# Tuning a minibinder against a MarR family regulator

The target is a MarR family transcriptional regulator from Gammaproteobacteria, and the sequence used here may be just one domain of it.

Target sequence: MSLKKRALNCTSDKKYLTKKKQRNDTCPQFANRGQVLGWLNMKSQDILLLVKLICLGDLKVDDMVSNKTNSKLTGWLDESELDTELNHIDAIIESSGFYDHLFTLRGLSEELGFSKSEISKSLKRCIDVKLAKINRLTGRPEVNKRAFDEFITHGFKYVFPVKPSQVTRGIPTTFSAPVLQSKLLSAGDLKMVWPDPRGKDMGQAIEPLYKSVPFAVRRDGELYAYLALLDAIRMGNARESNLAIKMLKERLFQ

The site is mostly helical. Along one stretch, the target's Leu82, Leu86, Ile89 and Ile93 lie among acidic residues such as Asp83, Glu85, Asp90 and Glu94. Val61, Met64, Phe98 and Tyr99 form a further hydrophobic patch. The binder has 90 residues and meets the site mainly through its first two helices.

Starting binder: PSEERKRRMREVRRLLREFNRKFPNEFQIFLHYMKVHGFRRSETKGKDDEPLFAQFVEDFEEEAGIKDPELRKLLDKIYDLLYKLIVLGQ

Co-folded model of the target and the binder:
Amino acid sequence: MSLKKRALNCTSDKKYLTKKKQRNDTCPQFANRGQVLGWLNMKSQDILLLVKLICLGDLKVDDMVSNKTNSKLTGWLDESELDTELNHIDAIIESSGFYDHLFTLRGLSEELGFSKSEISKSLKRCIDVKLAKINRLTGRPEVNKRAFDEFITHGFKYVFPVKPSQVTRGIPTTFSAPVLQSKLLSAGDLKMVWPDPRGKDMGQAIEPLYKSVPFAVRRDGELYAYLALLDAIRMGNARESNLAIKMLKERLFQ
Amino acid sequence: PSEERKRRMREVRRLLREFNRKFPNEFQIFLHYMKVHGFRRSETKGKDDEPLFAQFVEDFEEEAGIKDPELRKLLDKIYDLLYKLIVLGQ
């Protein structure tokens, strides 16, 4: 369907009309204009969903067993978090299909902390822009890692930038995150955190990609690692961003 | 599912809330190994539930280092119910 029918979805009052107005909306220097326009339709929670799907798809039981659990970032569970964990235990008790459950709208909603409706809309957006698909053999949503890497490397910091703000209590992100074990920060440097009253660290606030990030990263250490790297990338400091891009590629592709 | 199975599911849920309230650090370790157990069950499609359950208990207790007698009593109740629900299908 033509750009004319979707004209001006990305602009104020004008509809997607052809002619002079549409030409001013293009990025003539990019080799793939349709790709750039697709990125502009994404919401920041779509990144959280994509990363979670990557983490779930890469799960290996042997890695889970060999990882020590003493390095947990999670604190005391509130009632909602406890209910989610008890629902997982119920799923484990009732069937041998726990892994497939995690890819359902309900499973993703429970893990990421946003509604089934929001998950469904997010997944549709990701599929529409070809960052995800439904794997025909497994029936599970699957991320196009190459396309995701291209977006993160070239577009992410312009679509979802972030700046640090006032000092608050929270969960360390960027190279402050203990899961990354980075030597990039020295003693005396301020940490960067996602605000969270149950966090154990103080640092400059970084607005998370979605309000549920503190909830979601308590549940998934690999998701935590990815989101911390993504924060470093979208802050845009060249040295830190380039290192984080390298580390992200290593995690994505082995 | 039978009414007895439903009752056991509710009782497990109640005991796990008590576990989290009284022993939150050990509960976090328990949750981790229950998820490992769930993935192992997915790989075996439920065919090896008894040895997998035994492995879950061993892995959890090795890391948690269960020393508190109150926690031991609580876990004995939880294990009994989970064994019936998962291994015996009851």

All structures and binding outcomes here come from computational prediction, not from measurement. Each candidate carries swaps in the binder and is compared with its parent, the best design so far.

## Arg17Tyr and Arg41Lys

I'd call arginine 17 to tyrosine with arginine 41 to lysine neutral for predicted binding. On helix 1, Tyr17 trades salt bridges to the target's Glu79 and Asp83 for a hydrogen bond to Asp83, while the binder's Arg13 picks up a bridge to that aspartate. On helix 2, Lys41 loses arginine's hydrogen bonds to the target backbone. Neither arginine seems essential here, and the parent stays.

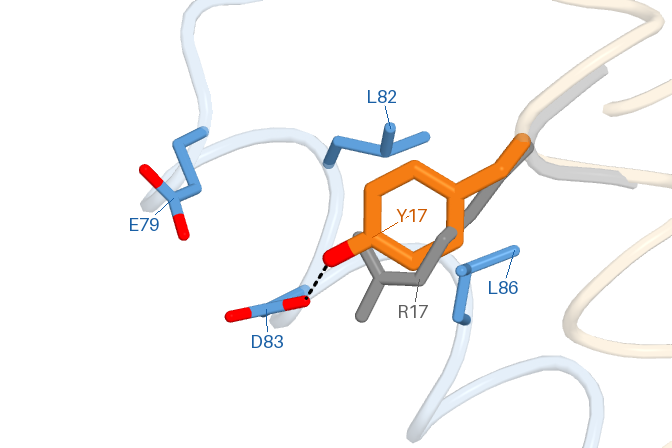
Arginine 17 to tyrosine beside Glu79, Leu82, Asp83 and Leu86, with the old side chain gray, the new one orange and target residues blue. In every panel, a dashed line is a polar contact in that particular model; a bond that most other predictions lack is treated as absent in the text.

## Arg5Glu and Asn20Phe

With arginine 5 to glutamate and asparagine 20 to phenylalanine, predicted binding improves. Glu5 gives up a salt bridge to the target's Glu94 and finds no steady partner. Phe20, on helix 1, reaches the target's Leu77 as well as Leu82, which asparagine already touches. An aromatic ring suits these leucines and plausibly outweighs the lost bridge. Both swaps carry forward.

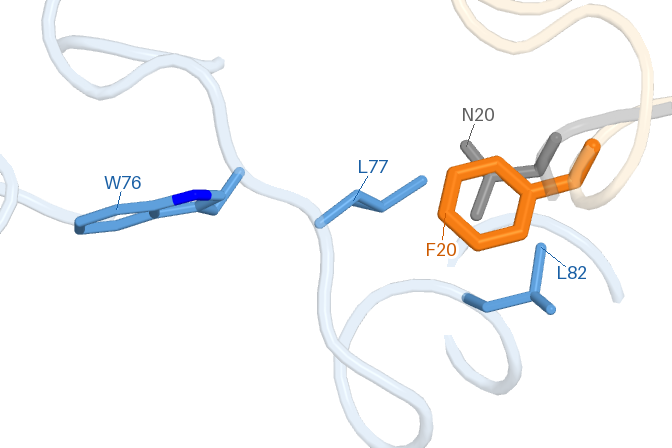
Asparagine 20 to phenylalanine near the target's Trp76, Leu77 and Leu82.

## Arg17Val and Phe20Ile

What arginine 17 to valine and phenylalanine 20 to isoleucine do is sharply reduce predicted binding. The candidate has no reliable placement on the target, so its contacts can't be read. Shorter, branched side chains may miss the acids and leucines the parent reaches, and they are less favorable in a helix. The parent stays.

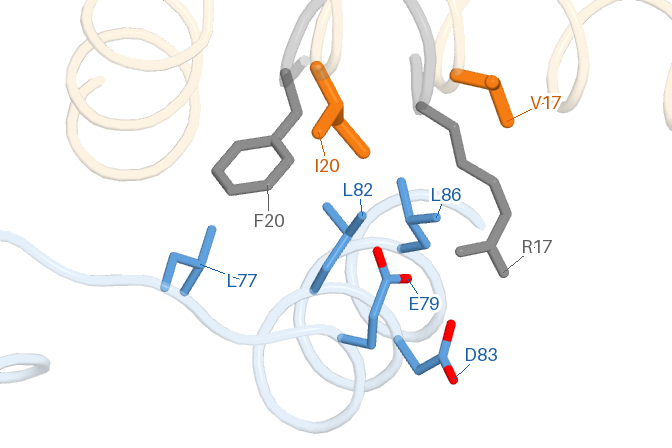
Arginine 17 to valine and phenylalanine 20 to isoleucine, overlaid on the parent's pose beside the target's Leu77, Glu79, Leu82, Asp83 and Leu86.

## Arg41Glu and Leu85Tyr

Here's the deal with arginine 41 to glutamate plus leucine 85 to tyrosine: the candidate is predicted to bind worse. Tyr85, on helix 4, rests against the target's Ile93 as leucine does. Glu41 loses the hydrogen bonds to the backbone of the target's Ile92 and Ser95. The earlier lysine loses them too without evident cost, so the negative charge or the bulkier tyrosine may be responsible. Neither is kept.

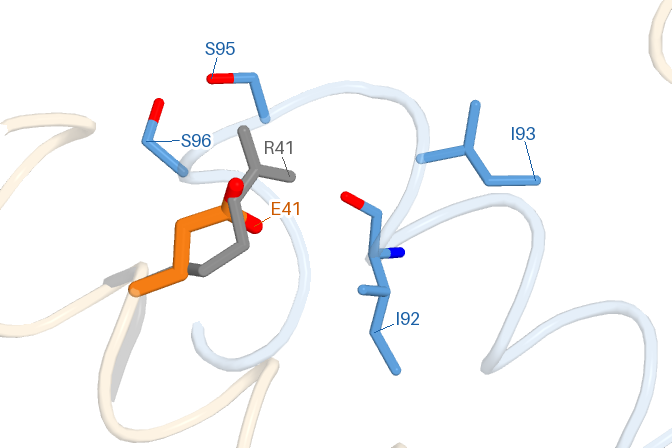
Arginine 41 to glutamate near the target's Ile92, Ile93, Ser95 and Ser96.

## Phe20Gln and Phe39Glu

The candidate with phenylalanine 20 to glutamine and phenylalanine 39 to glutamate is likely to bind far less avidly than the parent. Gln20 lets go of the target's Leu77. On helix 2, Glu39 gains a hydrogen bond to the backbone of the target's Tyr99 but loses Leu59, Lys60 and Met64. Putting a charge into a hydrophobic patch is probably costly. Both phenylalanines stay.

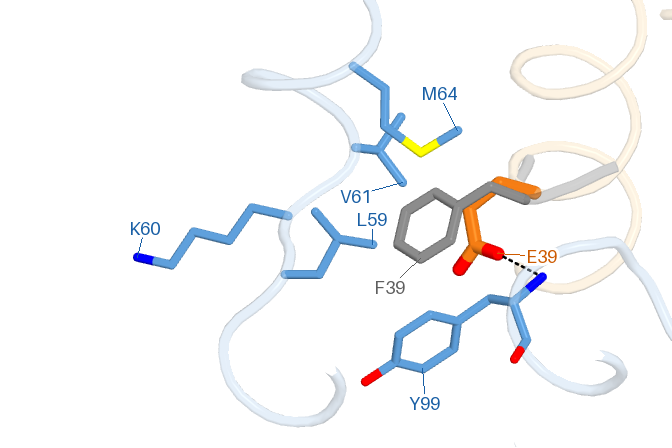
Phenylalanine 39 to glutamate among the target's Leu59, Lys60, Val61, Met64 and Tyr99.

## Glu5Arg and His32Phe

I'd call glutamate 5 to arginine with histidine 32 to phenylalanine a winner for predicted binding. Arg5 restores the salt bridge to the target's Glu94. On helix 2, Phe32 replaces histidine's hydrogen bonds to the backbone of the target's Met64 and Val65 with nonpolar contact against Met64. The binder's Phe39 also reaches the target's Phe98 and Leu102. Charge pairing and better packing may both contribute, and this becomes the parent.

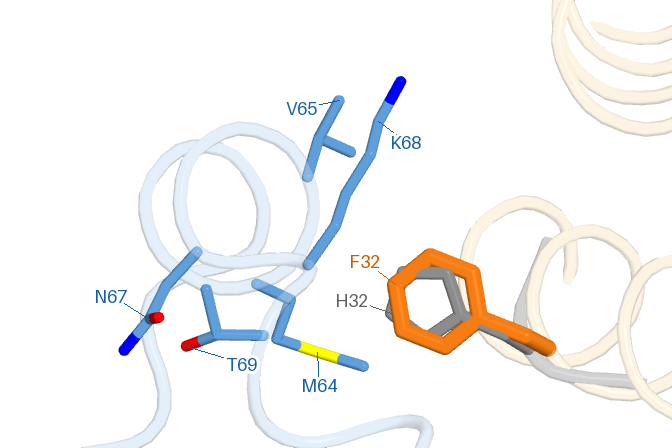
Histidine 32 to phenylalanine near the target's Met64, Val65 and Lys68.

## Arg5Tyr, Leu16Phe and Phe32His

With arginine 5 to tyrosine, leucine 16 to phenylalanine and phenylalanine 32 to histidine, predicted binding weakens. Tyr5 only grazes the target's Glu94, and Phe16 finds no partners beyond leucine's, the target's Leu86 and Ile89. His32 regains a backbone hydrogen bond to Met64, but the binder's Phe39 slips off Phe98 and Leu102. This largely undoes the previous gains in contact, which may explain the drop. The parent stays.

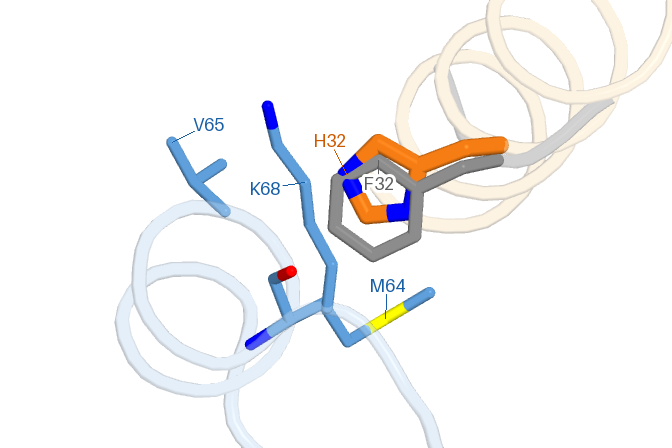
Phenylalanine 32 to histidine beside the target's Met64, Val65 and Lys68.

## Gln28Glu, Val36Ile and His37Phe

What glutamine 28 to glutamate, valine 36 to isoleucine and histidine 37 to phenylalanine do together is boost predicted binding. All three sit on helix 2. Glutamine merely leans on a target loop, whereas Glu28 hydrogen-bonds to its backbone at Gly75, Trp76 and Leu77. A carboxylate is well suited to accepting bonds from backbone NH groups, and neighboring binder residues now touch that loop too.

The larger Ile36 adds the target's Val61 and Met64 to valine's contact with Val65. Phe37 settles against the target's Ile92, which histidine only brushes. No single swap can claim the gain, and all three carry forward.

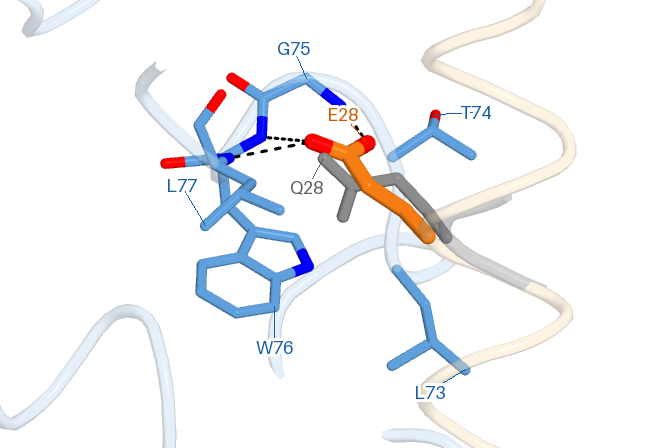
Glutamine 28 to glutamate against the target loop from Leu73 to Leu77.

## Met9Trp, Arg13Met and Arg41Leu

The deal with methionine 9 to tryptophan, arginine 13 to methionine and arginine 41 to leucine is much worse predicted binding. On helix 1, Trp9 hydrogen-bonds to the target's Asp90 but leaves Ile93 and Glu94, while Met13 cannot keep the salt bridges to Asp83 and Asp90. Leu41 has no side-chain donor for the target backbone. The losses may add up, and the parent stays.

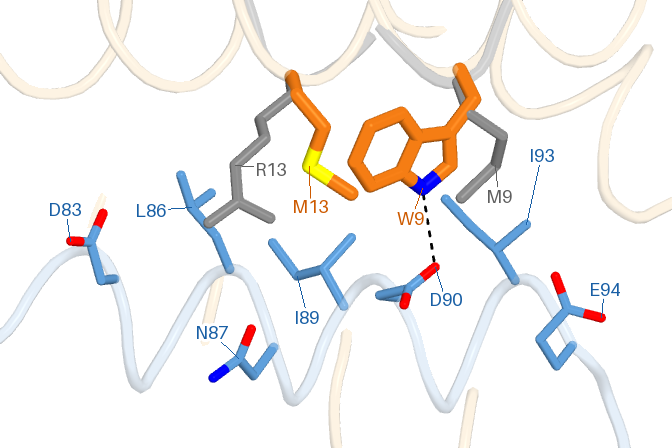
Arginine 13 to methionine and methionine 9 to tryptophan along the target's Asp83, Leu86, Asp90, Ile93 and Glu94.

## Glu28Val and Tyr33Phe

The candidate with glutamate 28 to valine and tyrosine 33 to phenylalanine is expected to bind far less avidly than the parent. Val28 touches the target's Trp76 but cannot hydrogen-bond to the loop, and neighboring binder residues lose their hold there. Phe33 lacks the hydroxyl that bonds to the target's Lys68. These polar links appear to matter, so the parent stays.

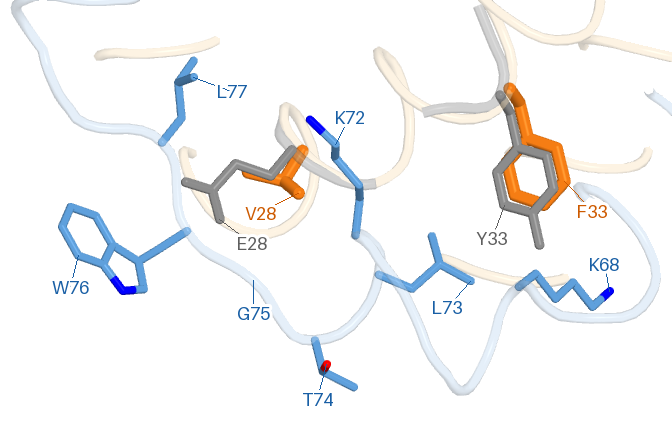
Glutamate 28 to valine and tyrosine 33 to phenylalanine near the target's Lys68, Thr74, Gly75, Trp76 and Leu77.

## Leu31Phe and Phe39Tyr

I'd call leucine 31 to phenylalanine with phenylalanine 39 to tyrosine a loser for predicted binding. On helix 2, Phe31 exchanges the target's Trp76 for His88, and the binder's Lys35 loses its salt bridge to Glu85. Tyr39 keeps most of the hydrophobic patch but loses the target's Tyr99. The added bulk may disturb a close fit. Neither swap is kept.

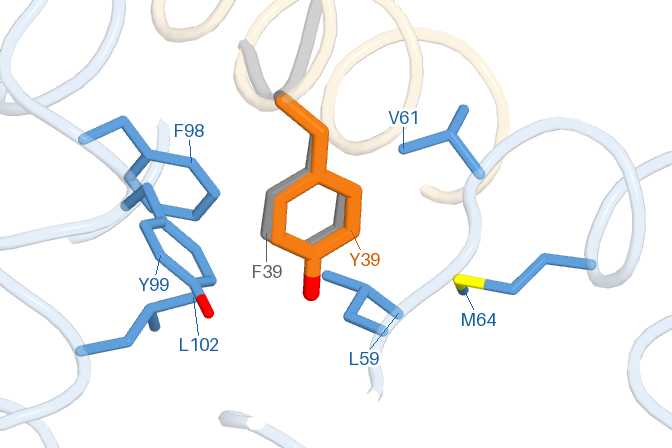
Phenylalanine 39 to tyrosine among the target's Leu59, Val61, Met64, Phe98, Tyr99 and Leu102.

## Met9Tyr and Arg13Leu

With methionine 9 to tyrosine and arginine 13 to leucine, predicted binding holds steady. Leu13 keeps the target's Leu86 but gives up all of arginine's polar links. Tyr9 hydrogen-bonds to the target's Asp90 and, unlike tryptophan, stays on Ile93. Either that compensates or Arg13's salt bridges are worth less than they look. The parent stays.

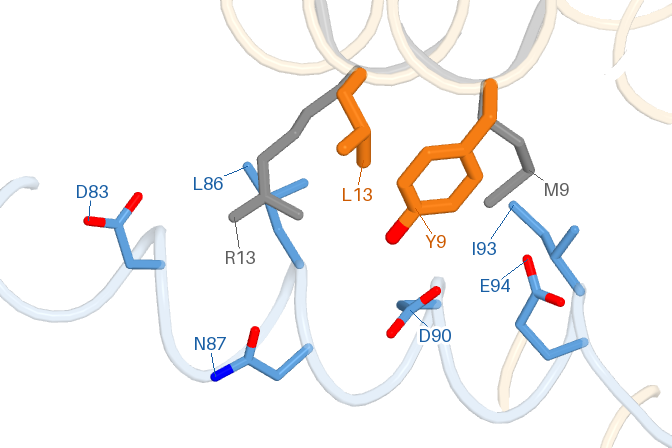
Methionine 9 to tyrosine and arginine 13 to leucine near the target's Asp83, Leu86, Asp90 and Ile93.

## Lys35Asn and Phe39Trp

What lysine 35 to asparagine and phenylalanine 39 to tryptophan do is greatly reduce predicted binding. The short, neutral Asn35 on helix 2 loses the salt bridge to the target's Glu85 and its packing against His88. Trp39, though larger, loses the target's Met64, Phe98 and Leu102, suggesting that it fits the patch poorly. Both swaps are dropped.

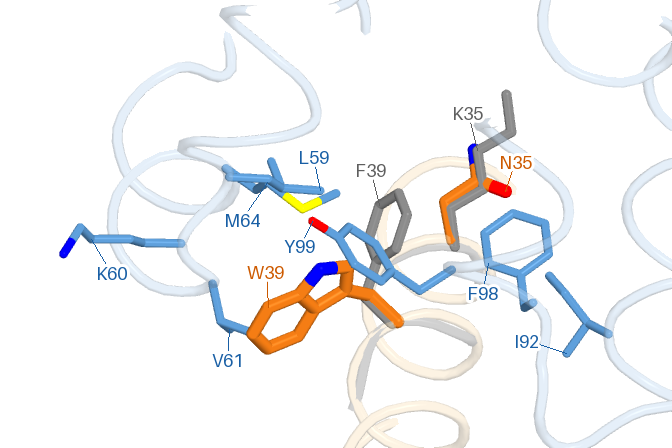
Phenylalanine 39 to tryptophan and lysine 35 to asparagine near the target's Leu59, Val61, Met64, Phe98 and Tyr99.

## Phe20Val and Gly46Gln

Here's the deal with phenylalanine 20 to valine plus glycine 46 to glutamine: the candidate is predicted to bind much worse. Val20 keeps the target's Leu82 but falls short of Leu77 and Glu79, so hydrophobicity without reach seems insufficient. Position 46, in a binder loop, has almost no contact either way, though losing glycine could strain that loop. The parent stays.

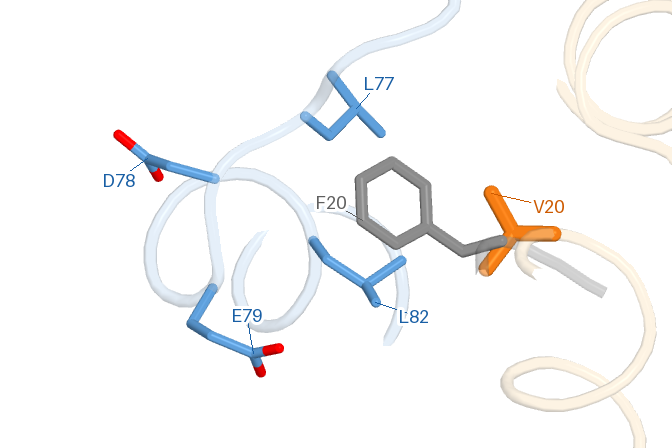
Phenylalanine 20 to valine beside the target's Leu77, Asp78, Glu79 and Leu82.

## Phe20Tyr, Glu28His and Phe39Trp

The candidate with phenylalanine 20 to tyrosine, glutamate 28 to histidine and phenylalanine 39 to tryptophan is likely to bind far less avidly than the parent. Tyr20 keeps both target leucines and bonds to Leu77's backbone. His28, however, keeps only the hydrogen bond to the target's Gly75, and Trp39 again misses Met64, Phe98 and Leu102. Those two are the likelier culprits. Nothing carries forward.

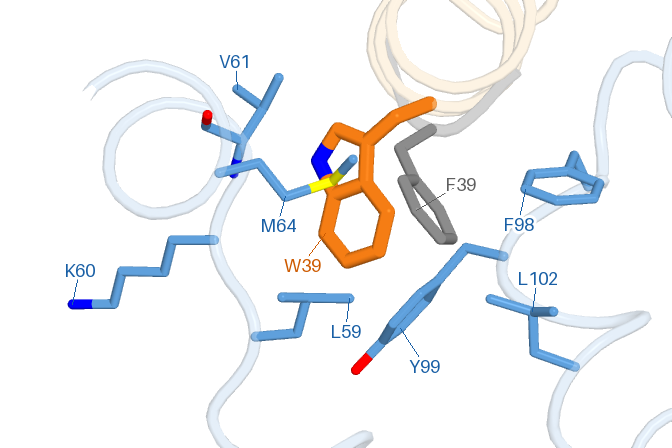
Phenylalanine 39 to tryptophan among the target's Leu59, Val61, Met64, Phe98, Tyr99 and Leu102.

## Phe20Ala, Glu28Gln and Arg40Val

I'd call phenylalanine 20 to alanine, glutamate 28 to glutamine and arginine 40 to valine a heavy loser for predicted binding. Ala20 retains only the target's Leu82. Gln28 has glutamate's shape but makes none of its hydrogen bonds to the loop, hinting that the charge matters. Val40, on helix 2, loses a salt bridge to the target's Asp62. The parent stays.

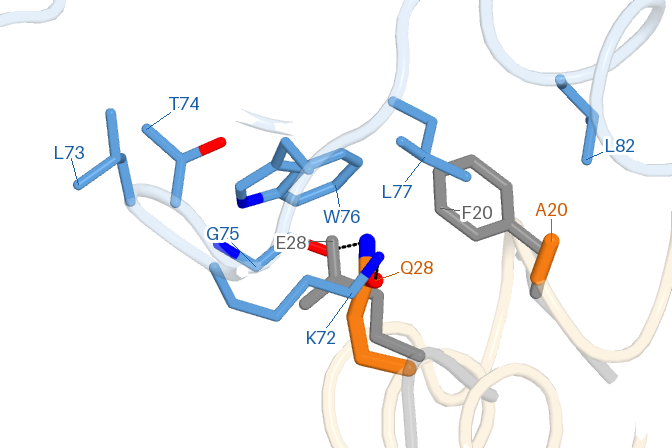
Glutamate 28 to glutamine and phenylalanine 20 to alanine near the target's Thr74, Gly75, Trp76, Leu77 and Leu82.

## Phe20Asn and Phe39Ala

With phenylalanine 20 to asparagine and phenylalanine 39 to alanine, predicted binding weakens sharply. Asn20 reaches only the target's Leu82, and Ala39 scarcely meets the patch its predecessor fills. The binder's Glu28 also loses part of its hold on the target loop. Removing both rings probably loosens the whole interface, and the parent stays.

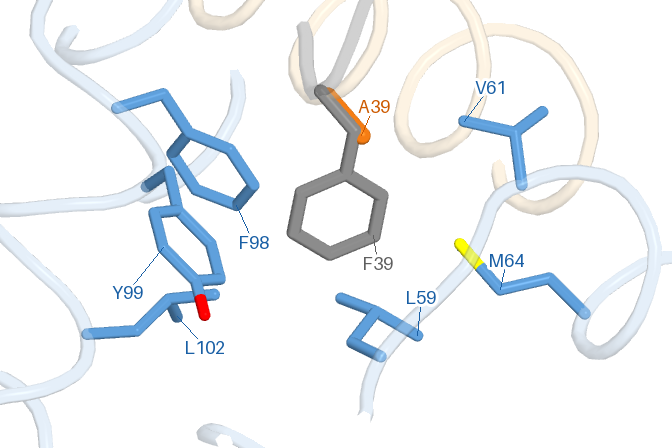
Phenylalanine 39 to alanine facing the target's Leu59, Val61, Met64, Phe98, Tyr99 and Leu102.

## The resulting design

The best design overall is the candidate that introduces Glu28, Ile36 and Phe37, inheriting Phe20 and Phe32, with Arg5 restored. It is predicted to bind far better than the starting binder, and its interface is modelled with confidence.

Final binder: PSEERKRRMREVRRLLREFFRKFPNEFEIFLFYMKIFGFRRSETKGKDDEPLFAQFVEDFEEEAGIKDPELRKLLDKIYDLLYKLIVLGQ

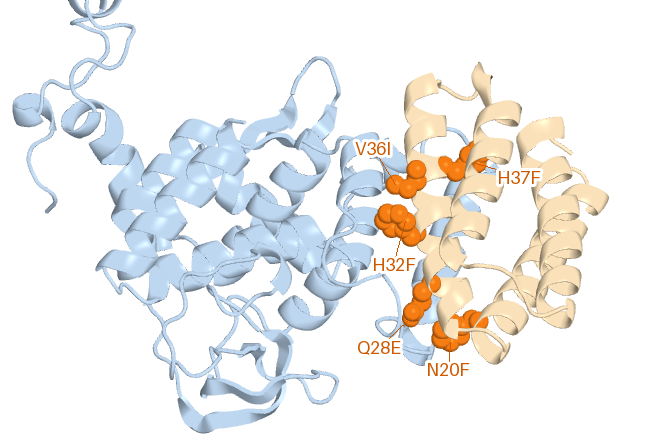
The final complex, with the target pale blue, the binder pale orange and side chains that differ from the start as orange spheres.

## What this target wants

The predictions favor phenylalanine at binder position 20, across the target's Leu77 and Leu82, and at 39, in the patch around Val61, Met64 and Phe98. They favor glutamate at 28, facing the target backbone from Gly75 to Leu77. Hydrophobic binder residues Leu31, Phe32, Ile36 and Phe37 fill out the surface, while Arg5, Tyr33, Lys35 and Arg40 pair with the target's Glu94, Lys68, Glu85 and Asp62, respectively. The binder's Met9, Arg13, Arg17 and Arg41 tolerate some replacements.

Because swaps always come in groups, these preferences are inferences. The predictions argue against small or polar aliphatic side chains at 20, against making 39 smaller, bulkier or charged, and against removing the carboxylate at 28.